# Mutating a minibinder against Cytophaga phosphoribosylpyrophosphate synthetase

The target was phosphoribosylpyrophosphate synthetase from Cytophaga.

Target sequence: MVQPIIDSAEMKTLSACTKMLEEQGFKTQFLALREGIKSLASDRVYTPAQVKIVSFYRFEGNSDPEDNAILYSLETVSGERGLLIDAYGAEGDINITNFIVAVEDIHKKEHTVSTI

Starting minibinder: DSDELVERVAREAIRKKEALEKRFKKEMAKRGKKGKKSLKKQLRRLQRFLFDRLFYDNNMSPEDRKKVLKKVGMI

In silico complex, binder last:
Amino acid sequence: MVQPIIDSAEMKTLSACTKMLEEQGFKTQFLALREGIKSLASDRVYTPAQVKIVSFYRFEGNSDPEDNAILYSLETVSGERGLLIDAYGAEGDINITNFIVAVEDIHKKEHTVSTI
Amino acid sequence: DSDELVERVAREAIRKKEALEKRFKKEMAKRGKKGKKSLKKQLRRLQRFLFDRLFYDNNMSPEDRKKVLKKVGMI
């Protein structure tokens, strides 16, 4: 487990954020398919039930136009940690959007059951 | 030296671009029209990200970034 110093200023750009996440072990890139996400490192395909969204970050182009994106940090059931990068807002990819929504819906169901 | 850095980064950028295109082409061959469109969009976005990270990691000036992009045929 890495516990860096407080570092809010370094999270302003996508490149800075992804470097920080890579140092924390999020080294894998994913691509989104109809059936799930595929690790570019292992070639394994994971379903939404096999993935946890650890964090997400939104980058708006108001101060750096090249950084208009959303970044998801993910962990899979096999312990792979990696990143999924998409366009911010309506320009997003359908397979990325569907995958993320499915993961969130699963977490909502699990959370709702536990609160009862 | 700036010219040496630009040349080194350009070679790495081409290598990463070609490797990524090869992997995405293999996956796109398995897909219908919507799947290919999605993967093409994801590829362009990931290429931009990897180039930007490569430039960031090498502390490249905006001017040197443009030189690399010209050498690799992106601009």

All structures and binding changes here were predicted by computer, not measured in the lab.

## Trial 1: R53K

The binder's Arg53, on helix 2, formed a salt bridge with the target's Glu22, hydrogen-bonded to Thr18 and lay against Ser15 and Lys19. Replacing it with lysine was predicted to diminish binding sharply. The variant could not be placed reliably on the target, suggesting that positive charge alone did not substitute for arginine's reach and hydrogen bonding.

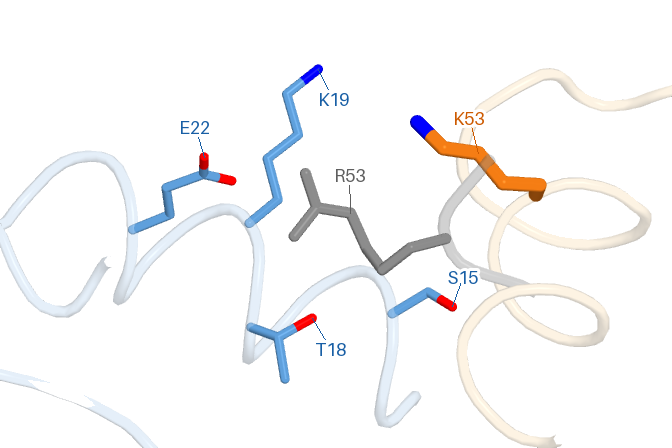
R53K overlaid on the earlier pose, with the old side chain in gray, the new one in orange, and target Ser15, Thr18, Lys19 and Glu22 in blue. Dashes in these pictures mark polar contacts in a single prediction; the text counts only contacts that most of the models share.

## Trial 2: E27Y

On helix 1, the binder's Glu27 paired with the target's Lys38 and touched Leu33. Tyrosine here had a strongly negative predicted effect and left the binding position uncertain. The lost charge pair, the bulky ring or both may have been responsible.

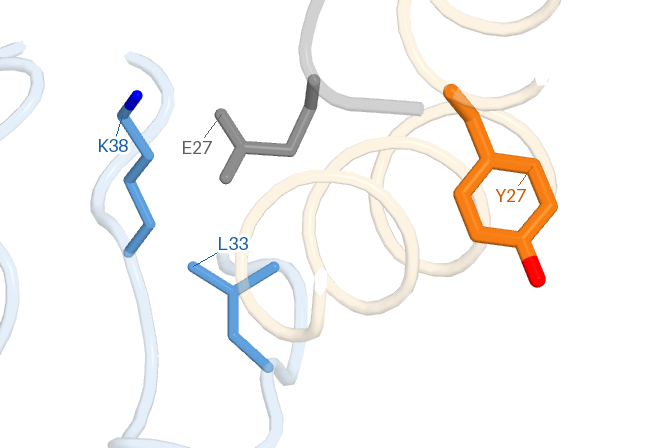
E27Y overlaid on the earlier pose, beside target Leu33 and Lys38.

## Trial 3: E27L/L39I/R53E

This trial changed binder Glu27 and Arg53 along with Leu39, a helix 2 residue resting on the target's Leu31 and Leu33. It scored below the starting design.

Binder Leu27 touched target Lys38 without a salt bridge, and Ile39 kept only target Leu33. Binder Glu53 hydrogen-bonded to target Thr18 but brought a negative charge close to Glu22. That repulsion plausibly contributed, though no mutation was isolated.

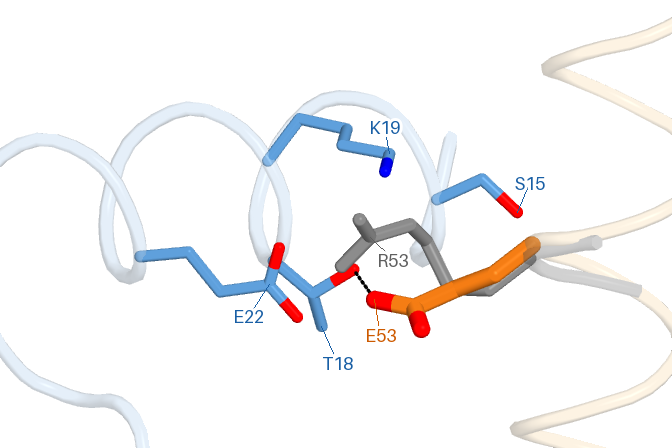
R53E among target Ser15, Thr18, Lys19 and Glu22.

## Trial 4: L20R/Q42M/Y56W

The binder's Leu20, on helix 1, grazed target Leu40. On helix 2, Tyr56 lay against target Ser15, Ala16 and Lys19, while Gln42 nestled among target Ala32, Asp93 and Ile96, hydrogen-bonding to Asp93 and the Ala32 backbone.

The calculation strongly disfavored replacing all three, and no dependable complex emerged. Methionine cannot reproduce glutamine's hydrogen bonds, which offered one possible explanation.

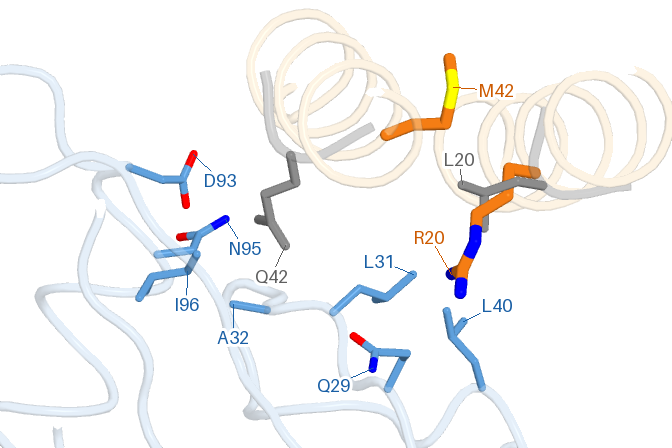
Q42M and L20R overlaid on the earlier pose, with target Ala32, Leu40, Asp93 and Ile96.

## Trial 5: Q42M/L46P/F49L

Here Q42M joined two other helix 2 mutations. Binder Leu46 had touched target Gln29, and Phe49 had covered target Leu14, Thr18 and Ile85. The combination was predicted to be highly deleterious, with no clear docking arrangement. Proline tends to break helices, so it may have compounded the loss of the glutamine.

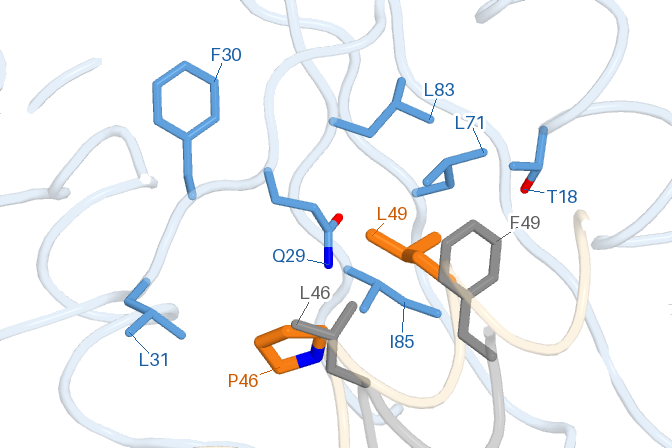
F49L and L46P near target Thr18, Gln29, Leu71 and Ile85.

## Trial 6: Q42I

Isoleucine alone replaced the binder's Gln42, the hydrogen-bonding partner of target Ala32 and Asp93. The variant scored far below the starting design, which was still the best design so far. Its placement was unreliable, and the likely lesson was that a branched hydrocarbon could not stand in for a polar amide here.

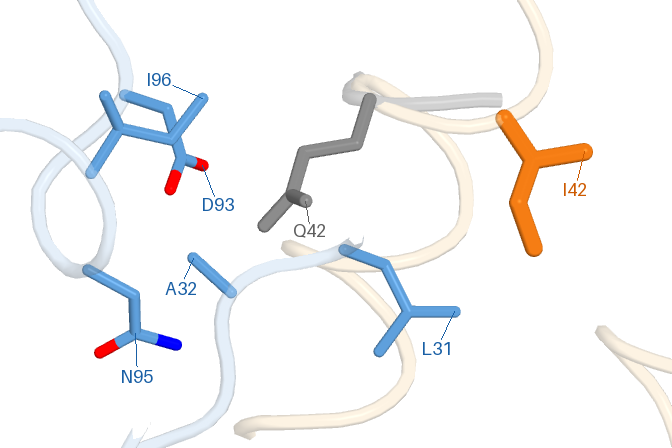
Q42I overlaid on the earlier pose, with target Ala32, Asp93 and Ile96.

## Trial 7: F49M

The binder's Phe49, whose ring sat on target Leu14, Thr18 and Ile85, became methionine. This was predicted to boost binding, and the variant became the best design so far.

Met49 touched the same target residues, so its flexible chain may simply have fitted this largely hydrophobic patch better than a rigid ring. Nearby, binder Arg53 lost its hydrogen bond to target Thr18 and gained a backbone hydrogen bond to Ser15.

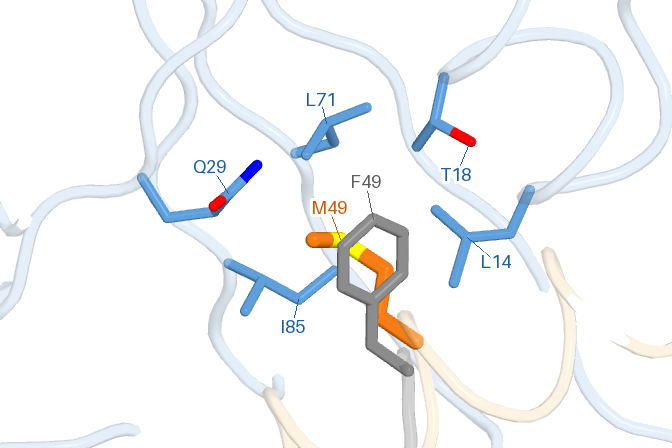
F49M against target Leu14, Thr18 and Ile85.

## Trial 8: L46M

With F49M in place, binder Leu46 touched target Gln29 and Ile85. Changing it to methionine was predicted to be neutral, and the mutation was not adopted. Met46 kept target Gln29 and exchanged Ile85 for Leu40, apparently an even trade.

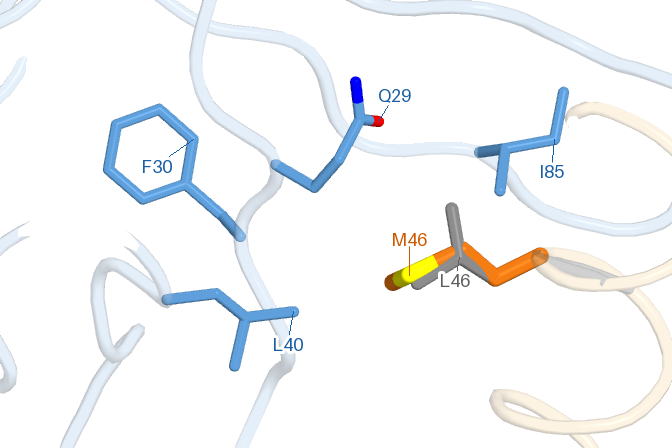
L46M among target Gln29, Phe30, Leu40 and Ile85.

## Trial 9: R31F/L39W/R53Y

Aromatic residues replaced binder Arg31, Leu39 and Arg53. Arg31, in the loop, had paired with target Glu35 and shared target Leu33 with binder Leu39, while Arg53 had paired with target Glu22.

The predicted effect was strongly negative, and no trustworthy binding mode appeared. Removing both salt bridges while adding bulk probably asked too much of the interface.

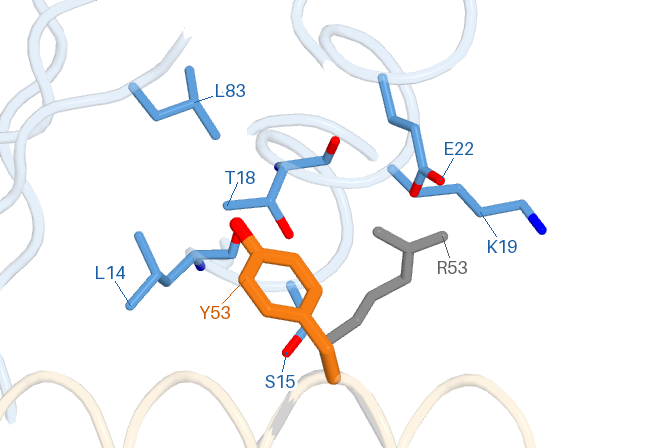
R53Y overlaid on the earlier pose, near target Ser15, Thr18, Lys19 and Glu22.

## Trial 10: R31K/L46W/R48Y

This trial altered binder Arg31 and Leu46, the partners of target Glu35 and Gln29, together with Arg48, which reached from helix 2 to form salt bridges with target Asp64 and Asp67.

It was heavily disfavored by the calculation. With the complex poorly defined, crowding by tryptophan and loss of charge beside the aspartates were only candidate causes.

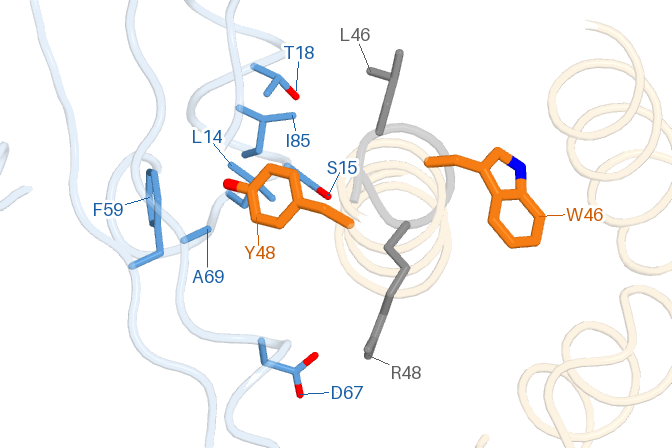
R48Y and L46W overlaid on the earlier pose, with target Leu14, Phe59, Asp67 and Ile85.

## Trial 11: Q42Y

Tyrosine took the place of binder Gln42 between target Ala32 and Asp93. It scored far below the best design so far.

The binder shifted, with Tyr42 hydrogen-bonding to the target's Phe30 backbone and touching Leu84, Ile85 and Ile96. Binder Glu27 also lost its salt bridge to target Lys38. The ring seemed too large to occupy glutamine's site without disturbing contacts elsewhere.

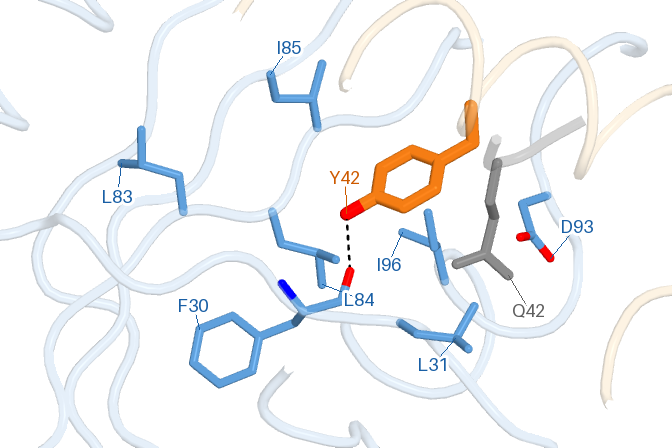
Q42Y with target Phe30, Leu84, Ile85, Asp93 and Ile96.

## Trial 12: R53L

Binder Arg53, which paired with target Glu22 but also lay against the positively charged Lys19, became leucine. The mutation was predicted to diminish binding.

Leu53 retained only the contact with target Lys19. New salt bridges, from binder Arg44 to target Glu66 and binder Asp57 to target Lys19, apparently did not make up for arginine's polar contacts.

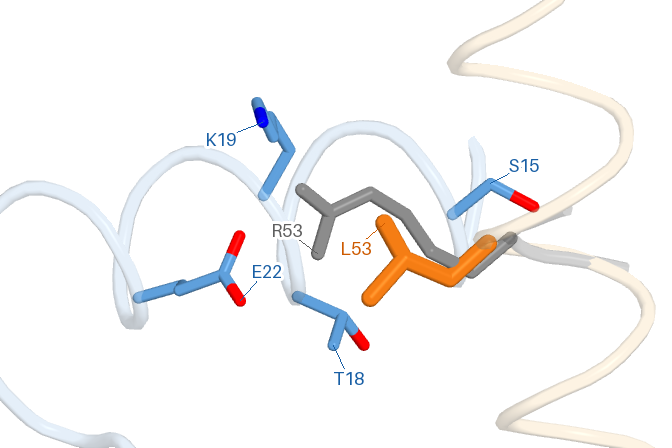
R53L beside target Ser15, Thr18, Lys19 and Glu22.

## Trial 13: K41H/R45Y/R53N

Binder Arg53 changed along with two other basic residues on helix 2. Lys41 had hydrogen-bonded to the target backbone at Glu91 and Gly92. Arg45 had done so at Glu66 while lying across target Ile85, Asp86 and Ala87. The predicted effect was large and negative.

His41 hydrogen-bonded to target Asp86 and Glu91, Tyr45 kept the arginine's partners, and Asn53 bonded to target Thr18 but lost Glu22. Since much contact survived, the loss of positive charge facing an acidic surface may have mattered.

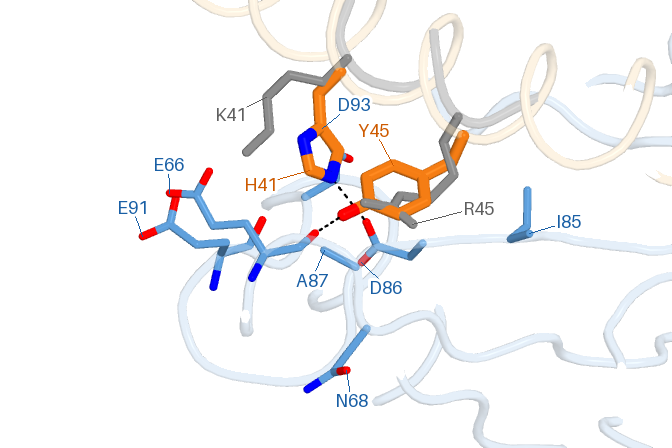
R45Y and K41H near target Glu66, Asp86, Glu91 and Asp93.

## Trial 14: K41Q/Q42K/R45F

These mutations replaced binder Lys41, Gln42 and Arg45, all of which hydrogen-bonded to the target's backbone. The set was predicted to be severely deleterious and yielded no reliable structure for the complex. That fitted the earlier sensitivity of Gln42, although the other two mutations may have shared the blame.

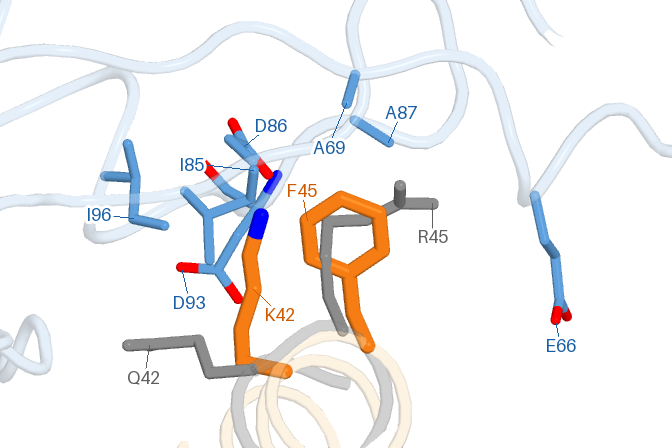
Q42K and R45F overlaid on the earlier pose, with target Glu66, Ile85, Asp93 and Ile96.

## Trial 15: L20I/L39F/Y56H

Before mutation, binder Leu20 brushed target Leu40, Leu39 rested on target Leu33, and Tyr56 covered target Ser15 and Ala16. The calculation strongly disfavored the new combination.

Ile20 made no lasting contact, Phe39 still met target Leu33, and His56 kept only target Ser15. Binder Asp52 and Arg53 lost their backbone hydrogen bonds to that serine, hinting that this end of helix 2 sat less snugly.

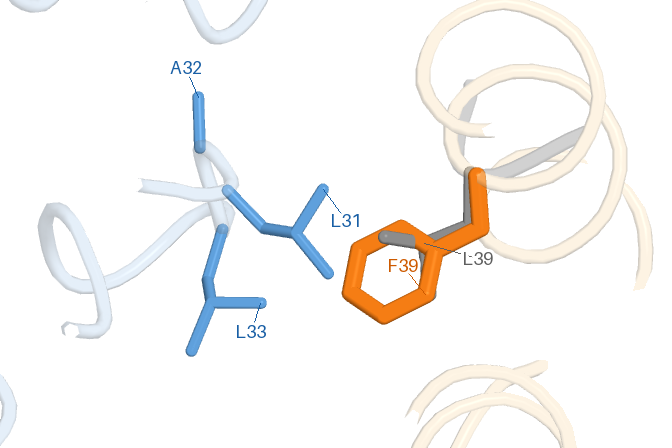
L39F beside target Leu31, Ala32 and Leu33.

## Trial 16: R23A/L46M/D52G

On helix 1, binder Arg23 paired with target Asp43 and hydrogen-bonded to the Leu40 backbone, while sitting near the like-charged Lys38. Binder Leu46 touched target Gln29 and Ile85, and Asp52 made a backbone hydrogen bond to target Ser15. Mutating all three was predicted to be beneficial, giving a new best design so far.

Ala23 only skimmed target Leu40, which Met46 now reached, and Gly52 preserved the backbone bond. Binder Glu27 gained contacts with target Leu31 and Lys38. Removing Arg23 may have eased repulsion from that lysine. As L46M alone had been neutral, the gain probably involved one or both of the other mutations.

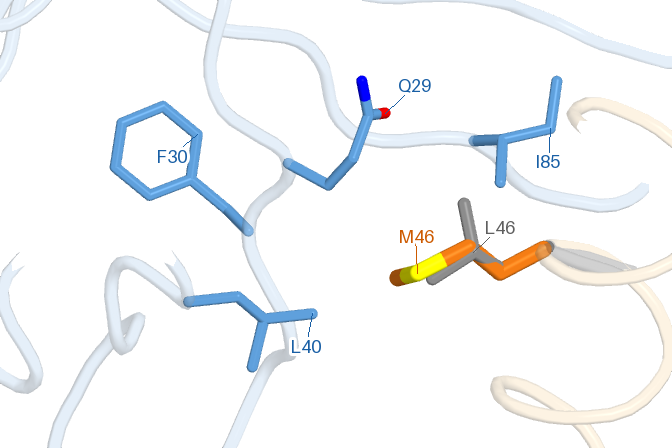
L46M with target Gln29, Phe30, Leu40 and Ile85.

## Trial 17: F24V/R31A/R53K

This trial changed binder Phe24, which touched target Leu31 from helix 1, and Arg31 and Arg53, the partners of target Glu35 and Glu22. It scored below the best design so far.

Val24 still touched target Leu31 and Lys53 kept the salt bridge, but Ala31 made no stable contact. Binder Gln42 also lost its hydrogen bond to target Asp93. Those losses could explain the decline, though R53K had also been disfavored alone.

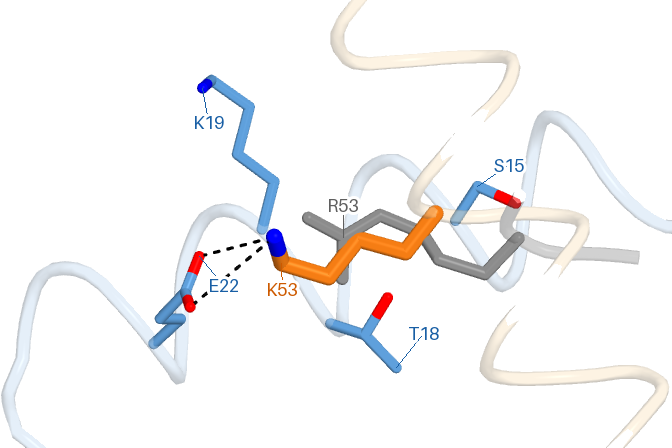
R53K near target Ser15, Thr18, Lys19 and Glu22.

## The final design: R23A/L46M/F49M/D52G

The overall best design came from trial 16. It scored far above the start, and its interface was predicted with confidence.

Final sequence: DSDELVERVAREAIRKKEALEKAFKKEMAKRGKKGKKSLKKQLRRMQRMLFGRLFYDNNMSPEDRKKVLKKVGMI

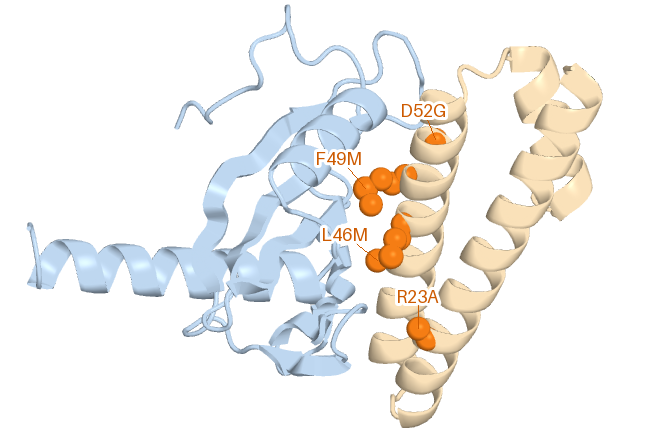
The whole final complex, with the target in pale blue, the binder in pale orange and the side chains that differ from the start as orange spheres.

## What this target wants from a binder

The predictions favored an interface carried mainly by binder helix 2. They preferred glutamine at position 42, hydrogen-bonding to target Ala32 and Asp93, and arginine at 53, paired with target Glu22. At 49, they favored methionine over phenylalanine against target Leu14, Thr18 and Ile85, while 46 accepted leucine or methionine.

The best design also kept binder Glu27 opposite target Lys38, Arg31 opposite target Glu35, Leu39 on target Leu33, Arg45 along target Ile85 to Ala87, and Tyr56 on target Ser15. Most of these were tested only in combination, as were the small residues accepted at binder positions 23 and 52.

The calculations argued against replacing binder Gln42 or Arg53, even with lysine in the latter case, and against tyrosine at 27. They also disfavored combinations that stripped positive charge from helix 2, introduced a proline into it, or placed large rings at 39 or 46.